# A nanobody against a hemerythrin domain-containing protein from Caulobacteraceae

Target sequence: MAPSRAQVAETPDDLLSDPIAWLFAEHHRHRQFCDLMQRTSMATNYDEALLSWLLDFVVHELALHVLDEEEDLFPLMRARAQPEDDLDKVLTRLSGEHAKDLTRAAAVRRHLETCLRQQAPISRSNVRRRALESFAVQERSHLALENAVVLPIARLRLTERDLVELSNRLATRRGIARRPARRADPKIGAG

Starting nanobody: QVQLQESGGGLVQPGGSLRLSCTASESIEIVLYNGWYRQISGKERELVARIIVGSGRTDYSDSVKGRFTITRDNTKNTVYLQMNSLKRGDTAVYYCNARAFVGGRWQHIWGQGTQVTVSS

A model of the two together, with the target as the first chain:
Amino acid sequence: MAPSRAQVAETPDDLLSDPIAWLFAEHHRHRQFCDLMQRTSMATNYDEALLSWLLDFVVHELALHVLDEEEDLFPLMRARAQPEDDLDKVLTRLSGEHAKDLTRAAAVRRHLETCLRQQAPISRSNVRRRALESFAVQERSHLALENAVVLPIARLRLTERDLVELSNRLATRRGIARRPARRADPKIGAG
Amino acid sequence: QVQLQESGGGLVQPGGSLRLSCTASESIEIVLYNGWYRQISGKERELVARIIVGSGRTDYSDSVKGRFTITRDNTKNTVYLQMNSLKRGDTAVYYCNARAFVGGRWQHIWGQGTQVTVSS
Repeated sequence: MAPSRAQVAETPDDLLSDPIAWLFAEHHRHRQFCDLMQRTSMATNYDEALLSWLLDFVVHELALHVLDEEEDLFPLMRARAQPEDDLDKVLTRLSGEHAKDLTRAAAVRRHLETCLRQQAPISRSNVRRRALESFAVQERSHLALENAVVLPIARLRLTERDLVELSNRLATRRGIARRPARRADPKIGAG
Repeated sequence: QVQLQESGGGLVQPGGSLRLSCTASESIEIVLYNGWYRQISGKERELVARIIVGSGRTDYSDSVKGRFTITRDNTKNTVYLQMNSLKRGDTAVYYCNARAFVGGRWQHIWGQGTQVTVSS
């Protein structure tokens, strides 16, 4: 099947009333993006609109996802952690993966910009193809760990107040209207 | 160690303008965003403006939206805050910020702060 941006679903804004479900849906959208990126890296035709869309996604959406987790989700989870969760090791690993993902994304951005400038498909350069494939493989693995461990613990440990605050921060970051949040500890940051 | 240095603070009349600058002592390899925070006397430090590295997406607090503009010059490792239509309520110590991955963890890197005083 030819690569198409239609393969990446939108996450409904309505789902923000359940921010953990919203995050699962965002991880699904990002996994679909990774699959599309990997398929596009193998395609032999030049598709400017698709490459431009991939570029826009990698530039904007990864940073927002990292911001969601590093500024909002992970601090709340650390505040609610129980000893049996063994959460510190998992979150520390994921935080390091976020940093590596941002580095890989910067390289992918440059490869996509080059392909757009040269009007060439990614597959004509093994270096570029491997960079996109590596990003996609690593990000899927990262998201799988978050889905398997982090989000289930978040649903178990975060309070109703925490979830309302998380929902409001995620919505505010995207300009989506929500009920006014109670003010949280400033150390959690603004979003 | 990376250090952030603010400049451009001072005394200004209501309705006036100031431009704050923040320069990093060296390039930080992995930065999620740069920001400006402020601490109004007797209050907690609050976000004023943020710019996400790469995308250039900006966020502003409601109290400054439309009056303040954050920009970043990647070639100079410098972040600016243009402050227009200043009000007495904008009087605060302004802190430059980077959200960066350093020493194996995400940290906030802070400048020393620069005083902005809006008074007639």

The site lay on helices of the hemerythrin domain-containing protein, where a hydrophobic patch around A63, V66 and L67 adjoined the acidic E70 and E71. The nanobody's CDR1 put L32 and Y33 on that patch, while CDR2 reached toward target V59, H60, R109 and R173. In CDR3, R99 paired with target E71, and F101 and W106 lay along the target's stretch from S95 to L102.

Residues are numbered sequentially along each chain, not by an antibody scheme. All structures and binding effects described here were computed rather than measured.

## CDR3 and the helix around target A99

The first trial combined F101Y and V102L, which were predicted to improve binding. The tyrosine rested on target G96 and A99, as the phenylalanine had, and binder position 102 made no lasting contact with either side chain. The contacts did not explain the gain or assign it to either mutation. Both were carried forward.

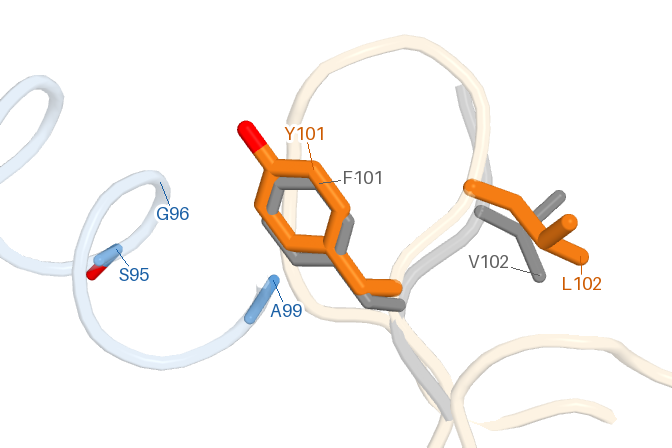
F101Y and V102L beside target S95, G96 and A99, with old side chains gray, new ones orange and target residues blue. Throughout, dashed lines are the polar contacts of just the one model drawn; a bond that most other predictions lack is treated as absent in the text.

With Y101N, the nanobody was expected to bind far less readily than the best design so far. Y101 had covered target G96 and A99, whereas the variant could not be placed reliably. Such small residues leave a flat stretch of helix, which probably suits a broad ring better than a short, polar amide.

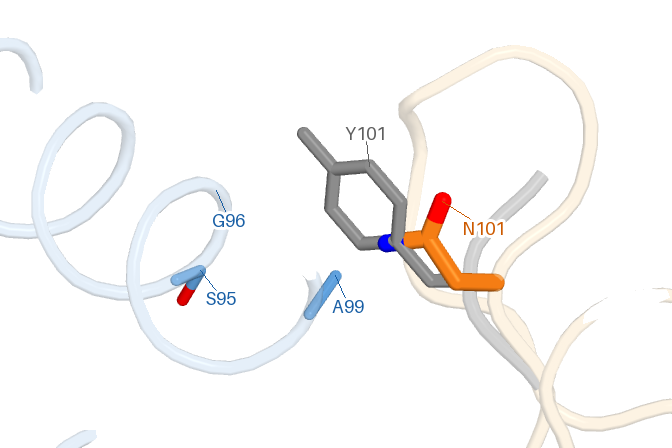
Y101N beside target S95, G96 and A99.

The paired mutations I52E and W106Y seemed to hurt predicted binding badly. Binder I52 had only grazed target A63, L64 and L67. W106, however, had lain against target E70, S95, H98, A99 and L102, with hydrogen bonds to E70 and the S95 backbone. No dependable pose emerged, and either the smaller ring or a charge beside the hydrophobic patch could have been responsible.

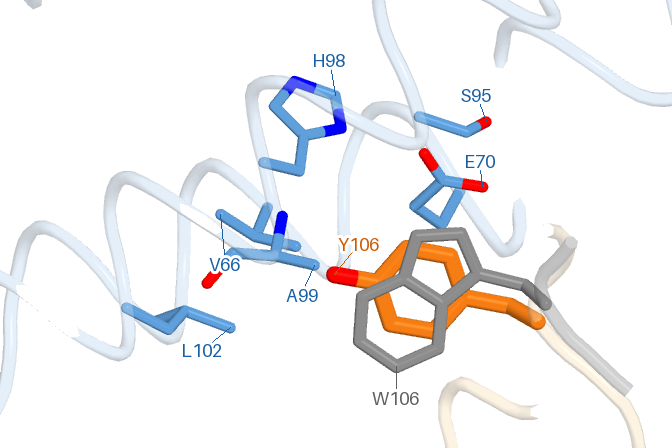
W106Y among target V66, E70, S95, H98, A99 and L102.

Against the best design so far, I52Q with W106H also bound far worse in the prediction, and its placement was uncertain. Glutamine carries no charge, so an acid at binder position 52 could not explain both losses. Removing the extensively packed tryptophan was a plausible common cause, although neither trial isolated it. I52 and W106 stayed.

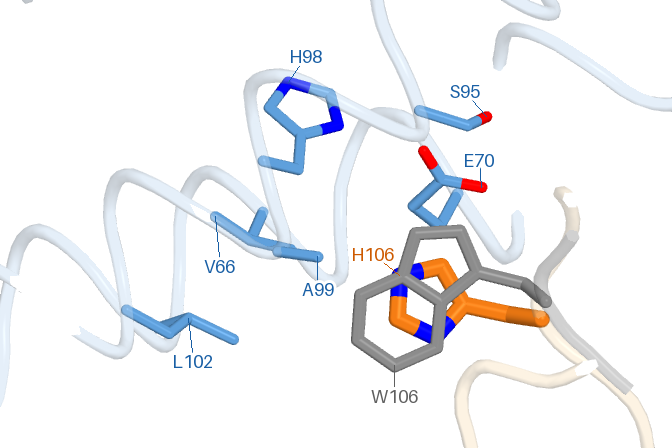
W106H among target V66, E70, S95, H98, A99 and L102.

Next came Y101I, which sharply worsened computed binding. The ring's contacts with target G96 and A99 gave way to no trustworthy arrangement. Hydrophobicity alone was apparently insufficient here, perhaps because a branched side chain cannot lie along the helix as a flat ring can.

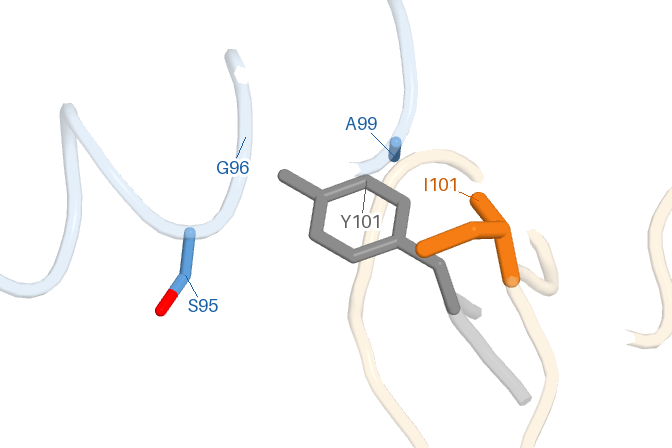
Y101I, laid onto the earlier design's pose, beside target S95, G96 and A99.

## CDR1 and CDR2, from target L67 to R109

Carrying Y33L, the nanobody was predicted to bind less readily. Y33 had pressed against target L67 and E71 and hydrogen-bonded to E71, while leucine only brushed L67. Binder I52 gained packing on L67, but I30 lost its contact with target A99. Tyrosine probably suited this boundary by offering a ring to the hydrophobic residue and a hydroxyl to the acid, and it was retained.

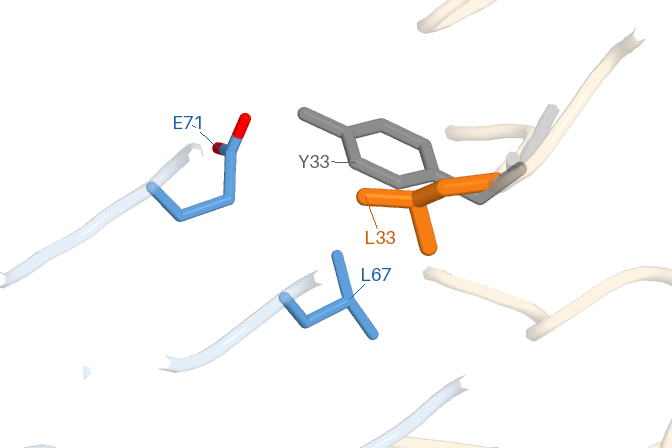
Y33L beside target L67 and E71.

The G54E mutation seemed to help greatly in the prediction. Glycine had offered only a backbone hydrogen bond to target R109. Glutamate kept that bond, added a salt bridge to R109 and packed against target V59, while binder I52 settled onto target L67. Charge pairing, added packing or both could have supplied the gain. This became the best design so far.

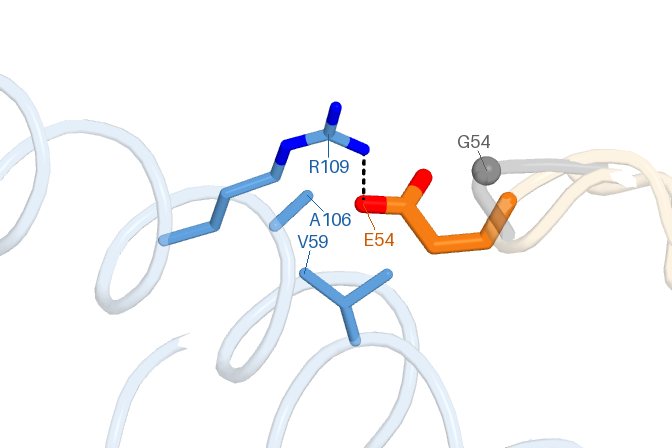
G54E beside target V59, A106 and R109.

Compared with that design, E54Y with R105P had far worse modelled binding. Tyrosine gave up the salt bridge but kept target V59 and the backbone bond to R109, adding packing on target A105 and A106 and a hydrogen bond to the A105 backbone. Binder L32 lost target A63. Binder position 105 had no persistent contact before or after, but proline may have constrained the loop beside W106. The two effects could not be separated.

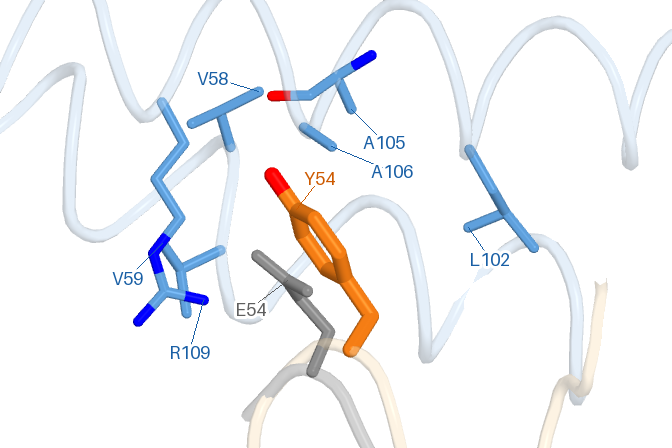
E54Y among target V58, V59, L102, A105, A106 and R109.

The next trial paired L32A with Y33I, which greatly weakened predicted binding. L32 had covered target A63, V66 and L67, and Y33 had spanned L67 and E71. The variant had no well-defined position on the target. Shrinking one side chain and taking the ring and hydroxyl from the other probably left too little to cover the patch.

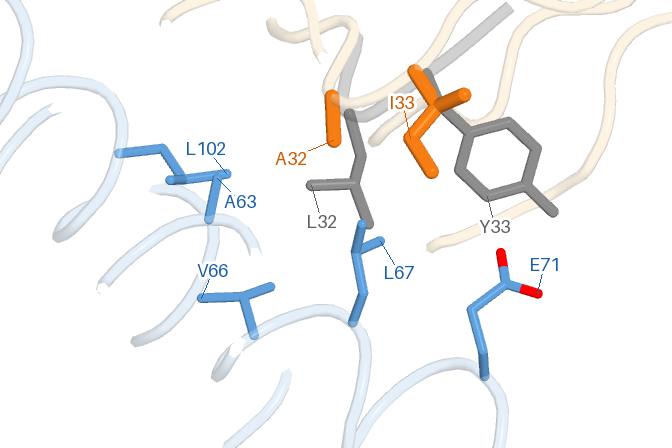
L32A and Y33I beside target A63, V66, L67, E71 and L102.

With E54F and S55D, the nanobody was expected to bind about as before. Phenylalanine traded the salt bridge for packing on target A105 and A106. Aspartate kept serine's contacts with target V59 and H60 and added a hydrogen bond to H60. Elsewhere, binder R57 exchanged its bond to the target R173 backbone for packing on L64, and binder L32 and R50 lost target A63 and L67, respectively. Gains and losses may have cancelled, and neither mutation was kept.

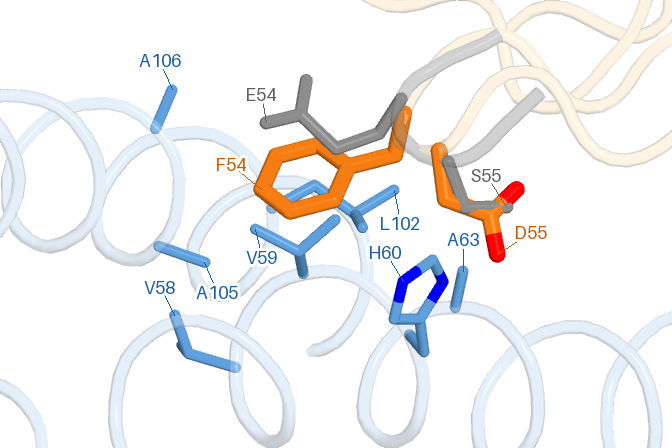
E54F and S55D among target V59, H60, A63, A105 and A106.

## The CDR2 flanks and the surface around target E71 and R173

Together, D59Y and Y101S appeared to do severe harm to computed binding. Binder D59 had only skimmed target L67 and R173, while Y101 had lain on G96 and A99. The variant could not be positioned with confidence. Losing the ring fitted the earlier results at position 101, though D59Y might also have contributed.

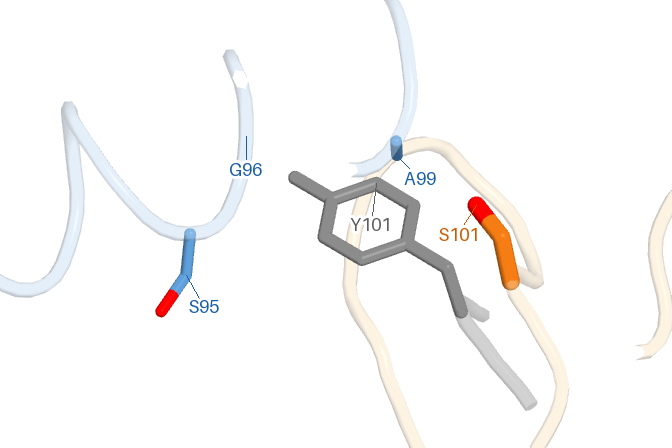
Y101S, laid onto the earlier design's pose, beside target S95, G96 and A99.

Relative to the best design so far, R50K was predicted to bind far worse. Arginine had packed against target L67 despite sitting near the like-charged target R173. Lysine held no stable contact, and binder R99 lost its hydrogen bond to the target E70 backbone. Since the charge was unchanged, arginine's reach and flat guanidinium group probably mattered.

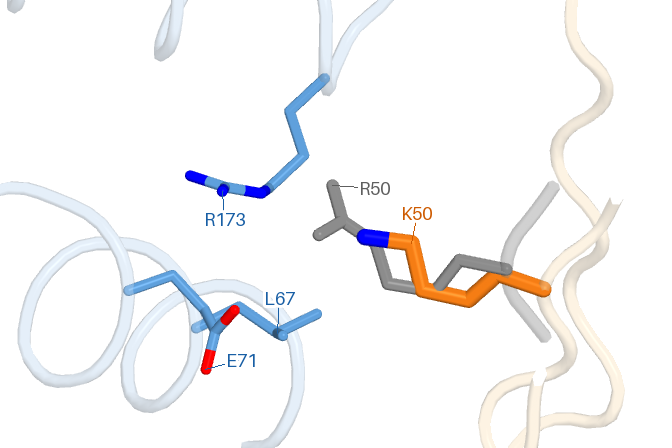
R50K beside target L67, E71 and R173.

Then came L32W with R99Y, which markedly worsened modelled binding. L32 had fitted against the hydrophobic patch, and R99 had formed a salt bridge with target E71 and a hydrogen bond to the E70 backbone. No reliable pose remained. Tryptophan may have crowded the patch, and tyrosine could not supply the positive charge, but neither was tested alone.

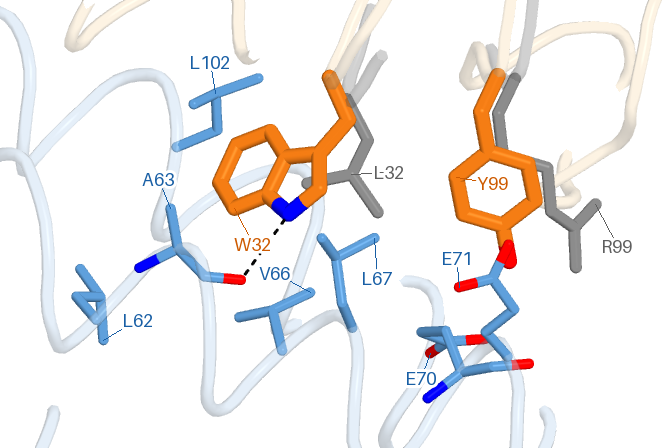
L32W and R99Y among target A63, V66, L67, E70 and E71.

Given R57S, the nanobody was expected to bind much as before. The arginine's hydrogen bond to the target R173 backbone gave way to a glancing contact with target H60, and binder R99 again lost its bond to the E70 backbone. Neither bond looked essential, which suggested that the latter did not by itself explain the R50K result. R57 stayed.

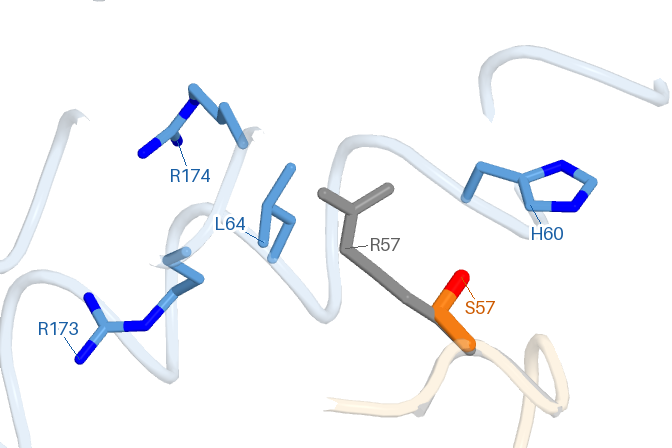
R57S beside target H60, L64, R173 and R174.

## Target V59 and the helix from T92 to R109

The E54L mutation seemed to help predicted binding. Leucine lost the salt bridge, kept target V59 and the backbone bond to R109, and added packing on target A105 and A106. The pose shifted, with binder L32 leaving target A63 and R50 leaving L67. A surface of valine and alanines apparently rewarded nonpolar packing more than charge pairing. Phenylalanine and tyrosine had reached the same residues without a gain, perhaps because of their bulk or their accompanying mutations. L54 was carried forward.

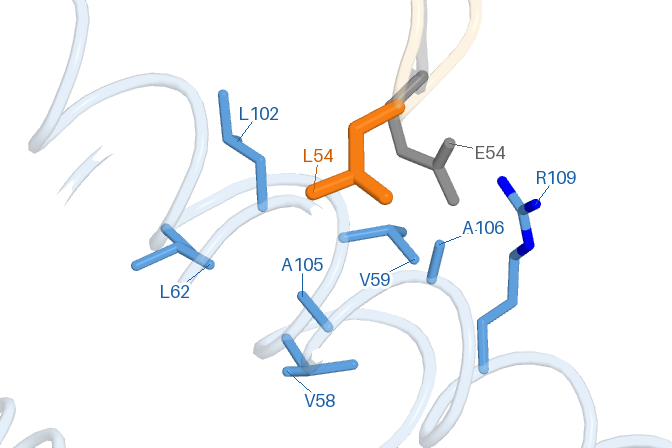
E54L among target V58, V59, L62, A105, A106 and R109.

Against this new best design so far, Y101W with G104M bound worse in the prediction. Tryptophan kept target G96 and A99 and reached S95 as well, while methionine, like glycine, only grazed target T92. The contacts did not explain the loss. The larger ring may have fitted less well, or the loop may have needed glycine's flexibility.

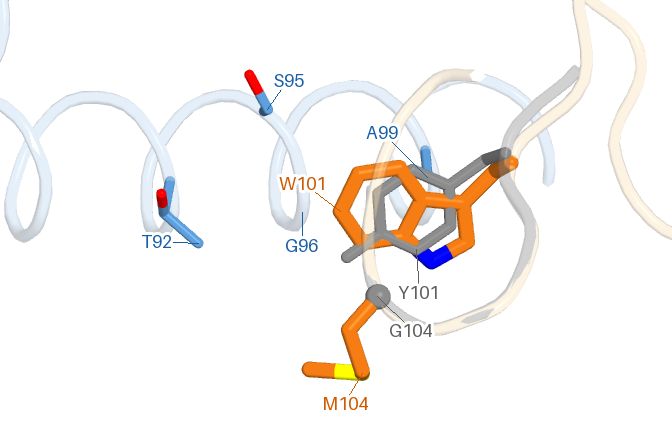
Y101W and G104M beside target T92, S95, G96 and A99.

Another trial combined Y101R and G104K, which greatly reduced computed binding. Arginine held target A99 but lost G96, and lysine lacked even glycine's light contact with target T92. Poorer coverage of the flat helix surface was a plausible cause, as was adding positive charges that found no acidic partner.

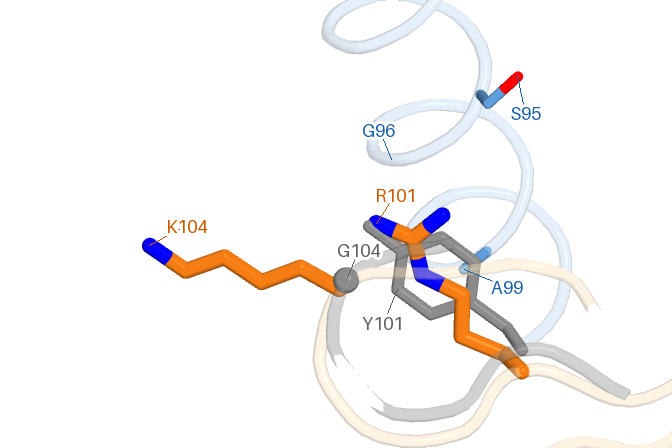
Y101R and G104K beside target S95, G96 and A99.

With L32T and Y101F, the nanobody was predicted to bind far less readily. Leucine had packed against target V66 and L67, whereas threonine only brushed them and target L102. Phenylalanine preserved the contacts with target G96 and A99. This pointed toward the shorter, more polar residue at position 32, although a cost from removing the tyrosine hydroxyl could not be excluded. Neither mutation was kept.

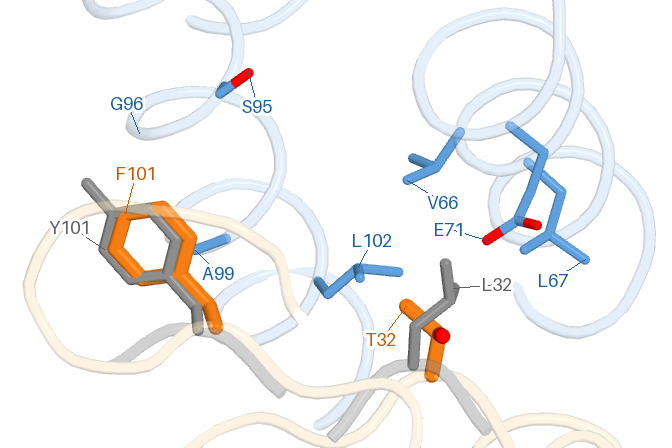
L32T and Y101F among target V66, L67, G96, A99 and L102.

## The interface as a whole

The best design overall came from the E54L trial and differed from the start by G54L, F101Y and V102L. It was predicted to bind far better than the starting nanobody, with a confidently modelled interface.

Its sequence: QVQLQESGGGLVQPGGSLRLSCTASESIEIVLYNGWYRQISGKERELVARIIVLSGRTDYSDSVKGRFTITRDNTKNTVYLQMNSLKRGDTAVYYCNARAYLGGRWQHIWGQGTQVTVSS

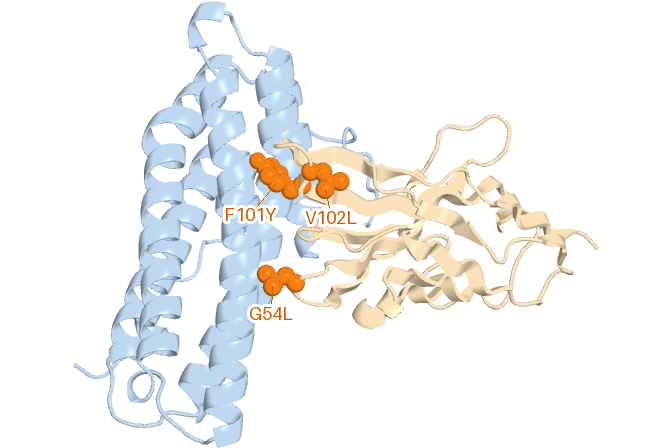
The whole final complex, with the target pale blue, the binder pale orange and the side chains that differ from the start as orange spheres.

The predictions favored a binder that covered the target's nonpolar helix surfaces and met its acids at their edge. The clearest gains came at binder position 54, where glutamate far outperformed glycine and leucine, against target V59, A105 and A106, did better still. They also favored tyrosine at 33 across target L67 and E71, arginine over lysine at 50, and a flat ring such as tyrosine at 101 over target G96 and A99. Binder R57 was more forgiving.

On the less direct evidence of paired mutations, they favored keeping binder L32 on target V66 and L67, R99 against target E71, and W106 between target E70 and the helix bearing S95. The changes to avoid were nonaromatic residues at 101 and leucine at 33, and probably also smaller rings at 106, smaller or much bulkier residues at 32, and proline at 105.